Side-chain replacements in a nanobody modelled against an HPt domain-containing protein

The starting design was a 120-residue nanobody set against a helical surface of an HPt domain-containing protein from Desulfovibrio subterraneus. All structures and binding outcomes described here were computed, and none was measured.

Target sequence: MNRPPVLNIHPVLLRLGDDKELFALLLDAFRMDAPKKLRRISGHMADNNYNNARIEAHALKGAAATVGAERIVLLAGELEDLMQQLAALSPSDMTDAITGSLATSAMLQQLASELEDLYEAIDKLHLIPSDPEPD

Starting nanobody: QVQLQESGGGLVQAGGSLRLSCAASGRTSSVKVMAWFRQTPGKEREFVAAIELSEGLTLYADSVKGRLTISRGNAKNTVSLQMNVLKPDDTAVYYCAAYAYPRGRPLKYWGQGTQVTVSS

Predicted structure:
């Protein structure tokens, strides 16, 4: 099984014209923002606001794509799909809501775990020798 | 398109144990949660326990906490229900359910059920 990389640097740097300083700023912004998005998703789900949770998951997916966090792109996309399905449930499906909530909690746990792996990868990027890649 | 096969039911004396199994087959790629329900004659089907298959998160009805344990089986898309310290009130038909989330609408599948009888 081939998993995408935790952080796929090269395509992002090409899009940025090899501007490593800009890439570092985008990574810092994502690192500050992603936990906020997770908290908002969790809050919307607690209020059964699945459509709003879907919108936040979509936004997280786009932000992750911008910085090359490809595992986050996949998980946020799966969460977006699940939120869309749960938003379509009728009110009469009470046990279905409970089981959907369990599936959702598991995906949030996976996403939080993958974000921690990403933060480690970002930290290792800063710890690698000081010479930036040649332009 | 998902088929569920329960096994492990039977007759047991109060205080005894049983282990139920359920295997999902067919188009299982989008199955994310499997669950057990039970039903006694004249009553509505009652939620017992659920497990999410990727992370193993579980949820239990209050009436069974501490005595019944849902877990993932060794085979893919298999779950079991370990039933300990059984009481006559646990007598019921136990149904396996699977919840799938393909693109589109969520789908729910039921097994045929397995009888558990707890004698005093």
């Amino acid at each position: 099984m081939n998993r995408p990389p935790v952080l796929n640097i090269h395509p992002v740097l090409l899009r940025l014209g090899d501007d490593k300083e800009l890439f570092a700023l985008l990574l810092d912004a994502f690192r500050m923002d992603a936990p906020k998005k997770l908290r908002r998703i969790s809050g919307h789900m607690a209020d059964n606001n699945y459509n709003n949770a879907r919108i936040e998951a979509h936004a997280l997916k786009g932000a992750a794509a911008t910085v090359g966090a490809e595992r986050i792109v996949l998980l946020a996309g799966e969460l977006e799909d699940l939120m869309q399905q749960l938003a379509a449930l009728s009110p009469s499906d009470m046990t279905d809501a409970i089981t959907g909530s369990l599936a959702t909690s598991a995906m949030l746990q996976q996403l939080a775990s993958e974000l921690e792996d990403l933060y480690e990868a970002i930290d290792k990027l800063h710890l690698i020798p000081s010479d930036p890649e040649p332009d | 398109q998902v088929q569920l096969q329960e096994s492990g039911g039977g007759l047991v004396q109060a205080g005894g144990s049983l282990r139920l199994s359920c295997a999902a087959s067919g188009r299982t790629s989008s199955v994310k949660v499997m669950a057990w329900f039970r039903q006694t004659p004249g009553k509505e089907r009652e939620f017992v326990a659920a497990i999410e298959l990727s992370e193993g998160l579980t949820l239990y009805a209050d009436s069974v906490k501490g005595r019944l344990t849902i877990s993932r089986g060794n085979a893919k898309n298999t779950v079991s229900l370990q039933m300990n310290v059984l009481k006559p009130d646990d007598t019921a038909v136990y149904y396996c359910a699977a919840y799938a989330y393909p693109r589109g609408r969520p789908l729910k599948y039921w097994g045929q059920g397995t009888q558990v009888t707890v004698s005093s």

Numbering is sequential along each chain, not by an antibody scheme, and residues belong to the nanobody unless marked as the target's. CDR1 rested on target T99 and A103, and framework F37 on target T95. CDR2 followed the helix from target I98 to Q110, ending in hydrogen bonds from S54 and E55. In CDR3, Y99 lay against target D96 and T99 and Y101 against target L82 and Q85, while R103 and K108 formed salt bridges with target D81 and D96, respectively. Each variant was built from, and compared with, the best design so far, called the reference.

The CDR3 replacement R105K left predicted affinity about the same and was not kept. Arginine had only grazed target Q85 and lysine made no lasting contact, so little was at stake.

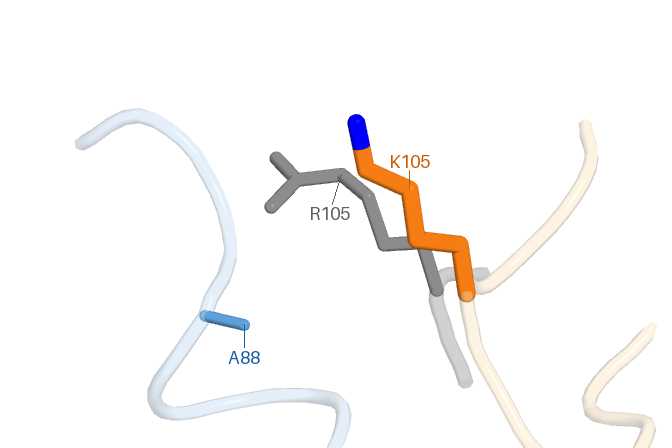
R105K near target A88, with the old side chain in gray, the new one in orange and the target in blue. These views use one predicted model apiece and draw its polar contacts as dashes; only those that persist from model to model count as bonds in the text.

With E52H and L59N in CDR2, predicted affinity fell. Histidine retained the glutamate's contacts with target L102 and A106 and added A103, while asparagine, like leucine, met target I98. A polar amide may suit that nonpolar neighbor poorly, but the replacements were not tested separately.

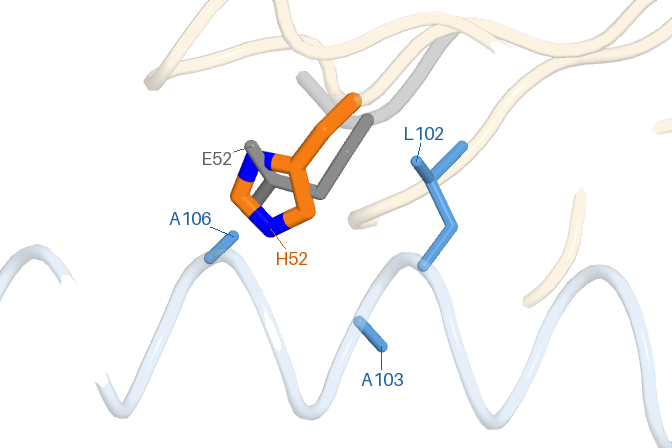
E52H with target L102, A103 and A106.

A variant combining T58E in CDR2 with R103Y and P106D in CDR3 ranked worse. Position 58 remained marginal, tyrosine gave up the salt bridge to target D81, and aspartate lost the proline's packing against target Q85 and L89. Either loss could have contributed.

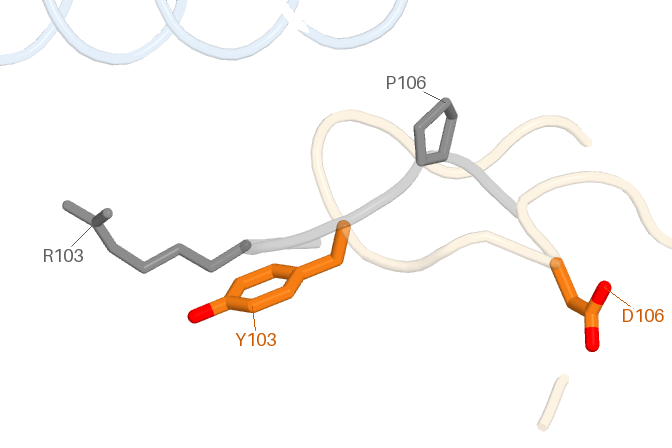
P106D and R103Y, with the old binder superimposed on the new pose.

R105E raised predicted affinity and became the reference. The glutamate had no persistent partner, but the loop settled differently: P106 left target Q85 and L89, and Y101 gained hydrogen bonds to target T99 and the backbone of target D96. The benefit was therefore probably indirect.

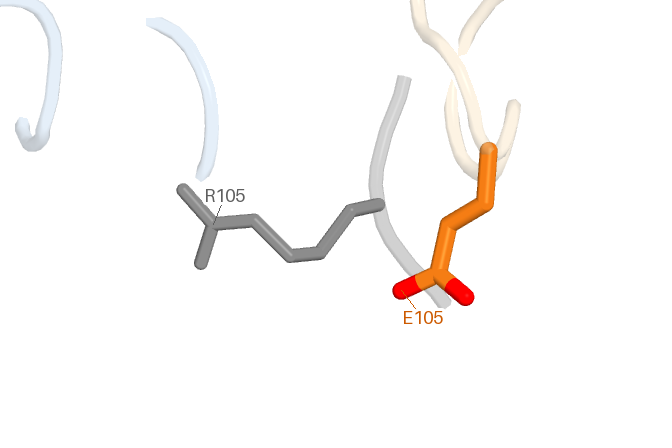
R105E, with the old binder superimposed on the new pose.

Predicted affinity was far lower with K108N in CDR3. Lysine had packed against target D96 and paired with its charge, whereas the shorter, neutral asparagine scarcely reached it. This reference apparently depended on the salt bridge, although the hydrogen bond from Y99 to the same aspartate also disappeared.

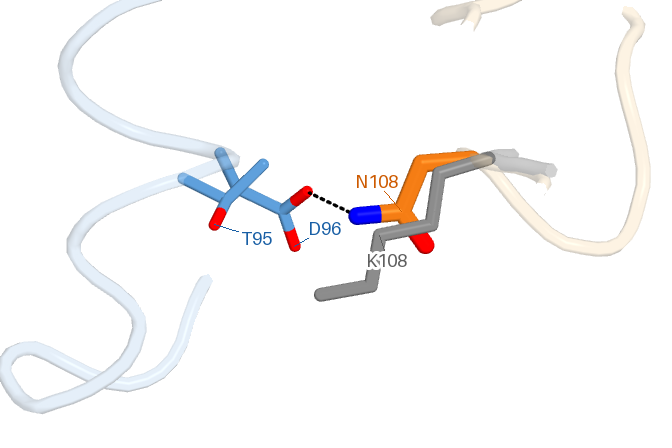
K108N beside target T95 and D96.

S30G in CDR1, together with P106R, ranked far worse. Neither original residue held a stable contact in the reference, and the variant could not be placed reliably on the target, so contacts offer no explanation.

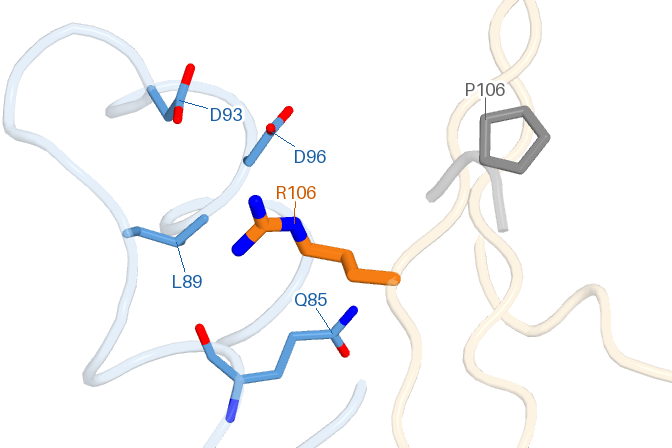
P106R, with the variant superimposed on the earlier pose, near target Q85, L89, D93 and D96.

Y99F made little difference to predicted affinity and was set aside. Removing the hydroxyl cost a hydrogen bond to target D96, but the ring stayed on target T99 and reached T95, suggesting that the hydroxyl was dispensable.

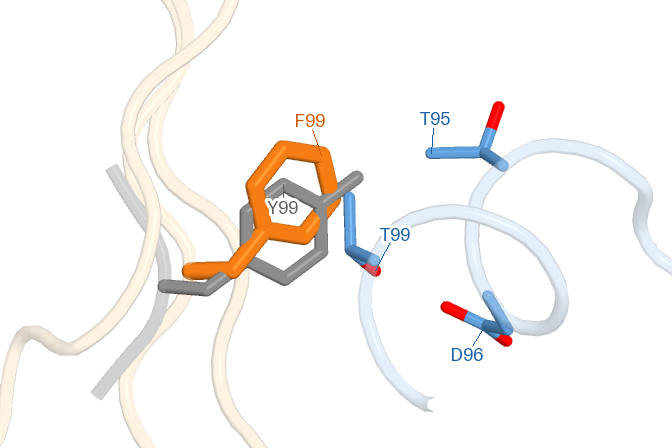
Y99F with target T95, D96 and T99.

Predicted affinity fell with G104L in CDR3. Leucine, like glycine, only brushed target Q85, yet Y99 and Y101 lost hydrogen bonds around target D96 and T99. The branched side chain may have shifted the loop without finding useful packing of its own.

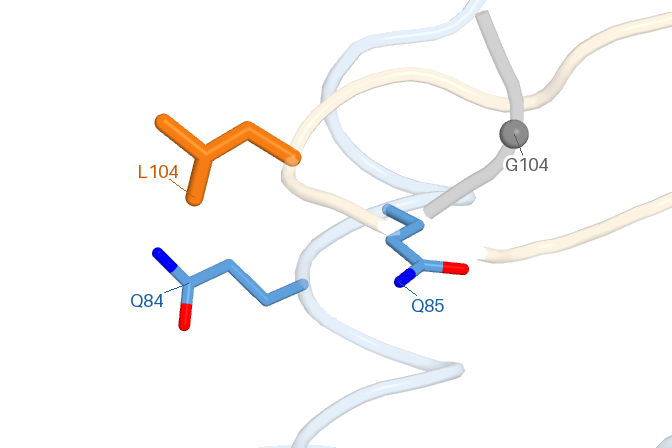
G104L near target Q84 and Q85, with the old binder superimposed on the new pose.

The combination of K32R, E105R and P106I ranked better, and all three were carried forward. In CDR1, where lysine had lacked a steady partner, arginine formed a salt bridge with target E78, lay against M107 and hydrogen-bonded to Q110, as its long chain and broad charged tip allow. I106 restored packing on target Q85, while position 105, again arginine, stayed peripheral. R32 is a plausible contributor, but its effect was not isolated.

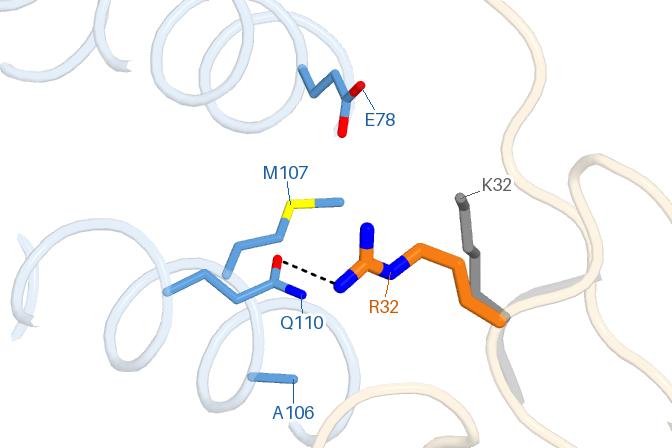
K32R among target E78, A106, M107 and Q110.

Y99Q with Y101V lowered predicted affinity sharply. Glutamine made hydrogen bonds to target T99 and the G100 backbone, but valine kept only target L82, losing the tyrosine's packing on target G100 and A103 and its bond to the T99 backbone. New polar contacts apparently could not make up for the missing rings.

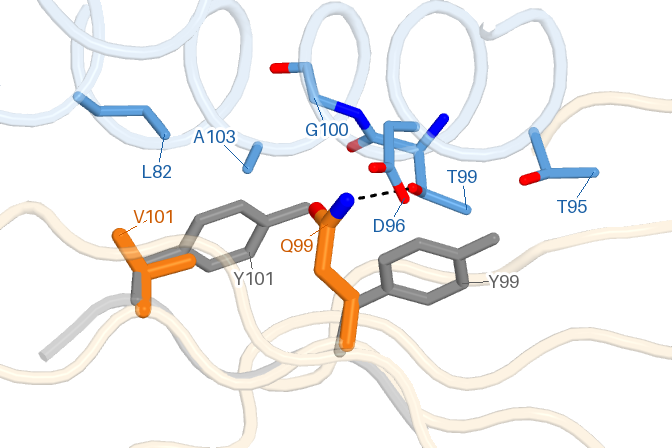
Y99Q and Y101V with target L82, T95, D96, T99, G100 and A103.

Pairing R32H with Y99F gave a lower predicted affinity. Histidine lost the links to target E78 and Q110 and hardly reached M107, while F99 again lay on target T95 and T99. Because Y99F alone had been neutral in an earlier reference, histidine was the likelier cause.

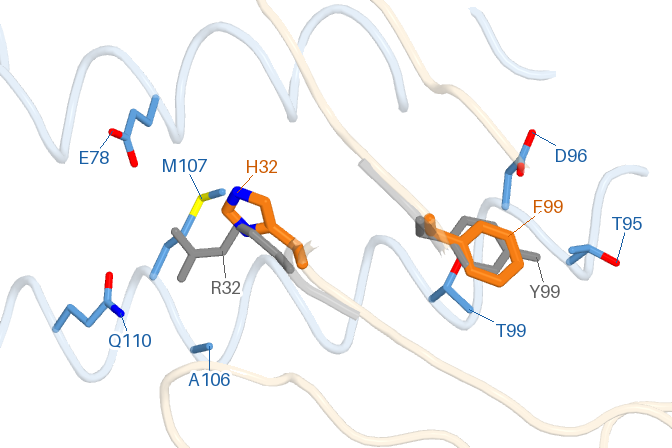
Y99F and R32H with target E78, T95, D96, T99, M107 and Q110.

When Y99F was combined with K108N, predicted affinity rose, and this variant became the reference. N108 hydrogen-bonded to target D96 in place of the salt bridge, F99 moved from target D96 toward T95, and new packing joined I106 to target D96 and framework W110 to target T95. Singly, in an earlier reference, Y99F had been neutral and K108N very damaging. The altered surroundings, now including F99 and I106, may have let the short amide reach its partner.

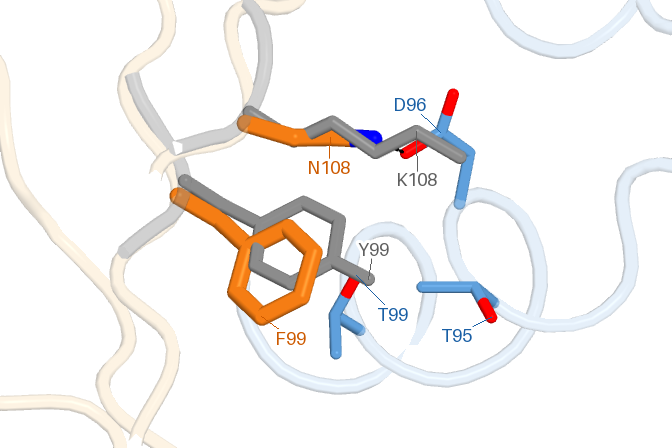
Y99F and K108N beside target T95, D96 and T99.

G104Q ranked about level with the reference and was not adopted. Glycine had skimmed target D81 and Q85; glutamine bonded to target D81 through its own backbone, so the added side chain seemed to offer little.

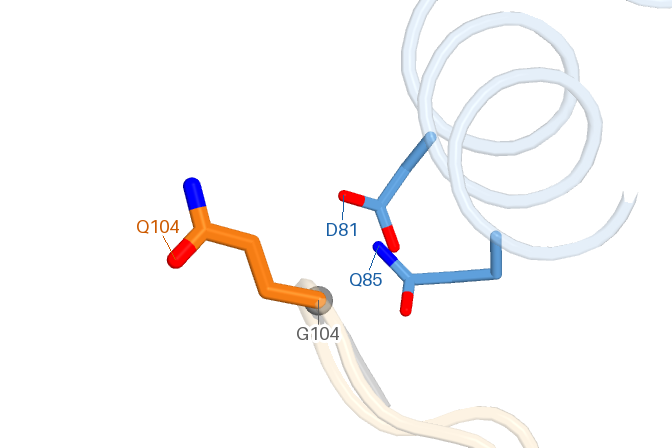
G104Q near target D81 and Q85.

Predicted affinity fell steeply with Y101V and G104R. Arginine only grazed target Q85, and valine lost the tyrosine's close packing on target L82, G100 and A103 and its bond to the T99 backbone. Both variants containing Y101V thus ranked far worse, which implicates the smaller side chain, though it was never tested alone.

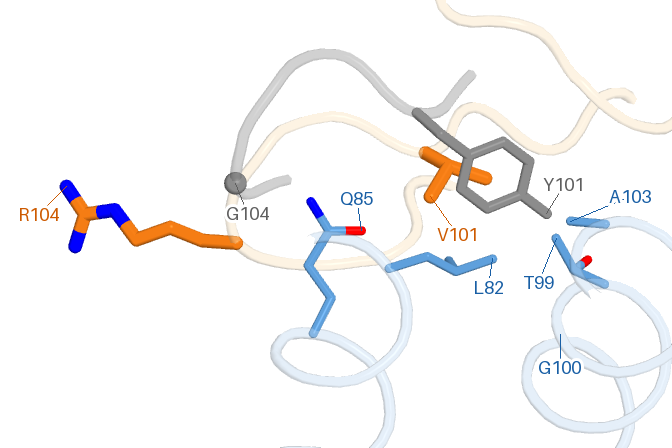
Y101V and G104R with target L82, Q85, T99, G100 and A103.

S54N in CDR2 left predicted affinity essentially unchanged, and serine was retained. Both position 54 and E55 lost their hydrogen bonds to target Q110, suggesting that these bonds added little, perhaps because water can satisfy the same groups.

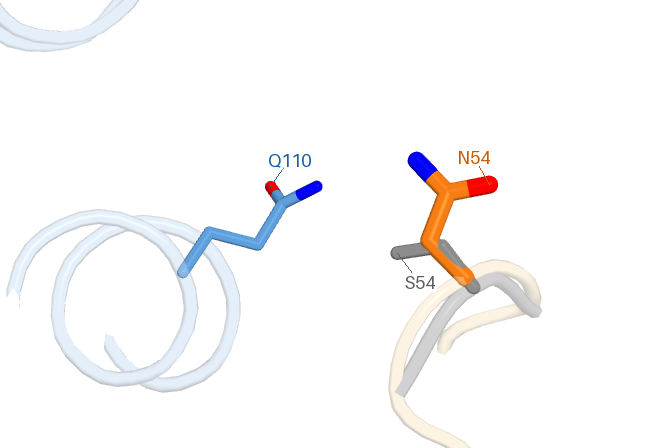
S54N beside target Q110.

The variant carrying R32A, I51L and E55Q ranked about the same, and the reference stood. Alanine shed all the arginine's contacts, position 51 in CDR2 remained at the fringe of target L102, and glutamine kept the glutamate's packing but not its hydrogen bonds to target Q109 and Q110. Unless the replacements offset one another, R32 mattered less here than its contacts implied.

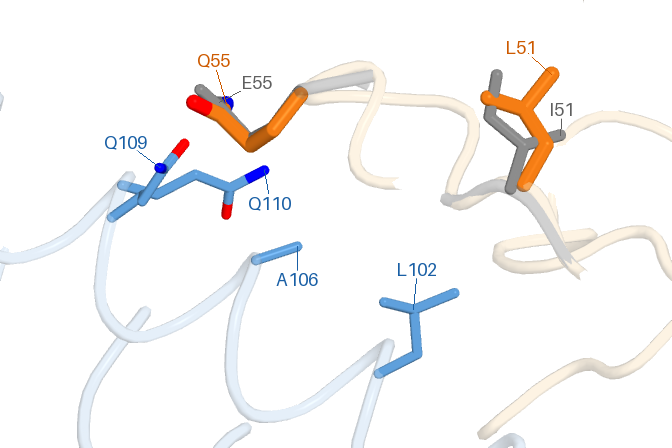
E55Q and I51L with target L102, A106, Q109 and Q110.

R32Y, L59F and Y101F together gave a far lower predicted affinity. Y32 kept target M107 and Q110 but lost the salt bridge, and position 59 moved from target L102 to I98. F101 preserved the ring packing without the bond to the backbone of target T99, and S54 and E55 lost contacts too. Since the salt bridge had just appeared dispensable, the missing hydroxyl or the added bulk at 59 may have mattered more.

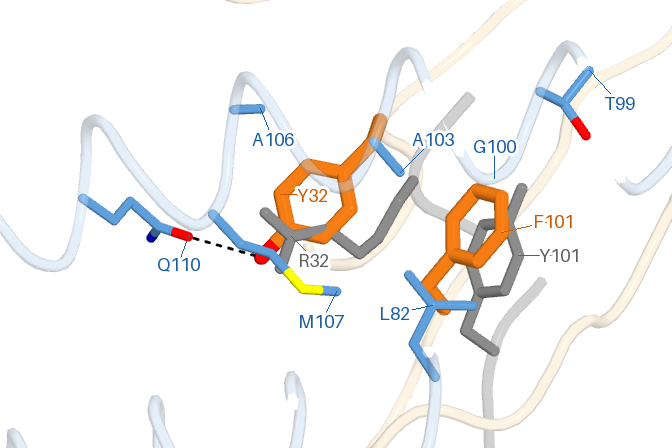
Y101F and R32Y with target L82, T99, G100, A103, M107 and Q110.

The best design overall carried K32R, Y99F, P106I and K108N. It ranked far better than the starting design, and its interface was predicted with confidence.

Final nanobody: QVQLQESGGGLVQAGGSLRLSCAASGRTSSVRVMAWFRQTPGKEREFVAAIELSEGLTLYADSVKGRLTISRGNAKNTVSLQMNVLKPDDTAVYYCAAFAYPRGRILNYWGQGTQVTVSS

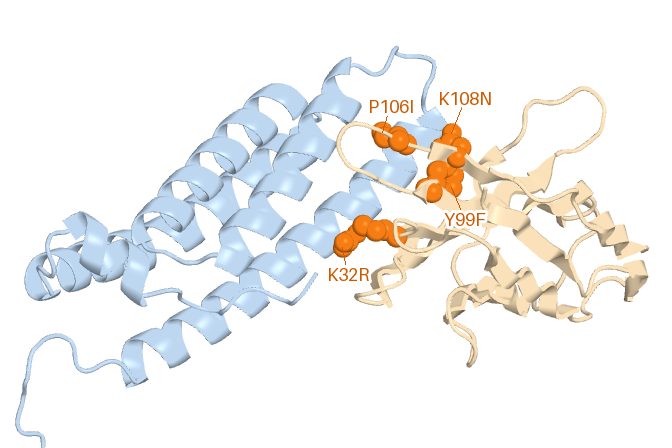
The final complex, with the target in pale blue, the binder in pale orange and the side chains that differ from the start as orange spheres.

Against this target, the predictions favor aromatic and nonpolar packing along the helices, bordered by polar contacts. The clearest preference is for tyrosine at 101, whose ring covers target L82, G100 and A103 while its hydroxyl reaches the backbone. They also favor an aromatic ring at 99 over target T95 and T99, and isoleucine at 106 against target L82, Q85 and D96, although that evidence comes from combined replacements. V33, F37, F47, L57, L59 and W110 supply the surrounding packing. Position 108 appears to need a side chain that engages target D96, with lysine or asparagine serving according to the rest of the loop. Arginine at 32 complements target E78 but seems optional, as do the hydrogen bonds from 54 and 55. The predictions argue against shrinking 101, leaving target D96 without a partner or placing leucine at 104 and, less directly, against a charge at 106, histidine or tyrosine at 32, and asparagine or phenylalanine at 59.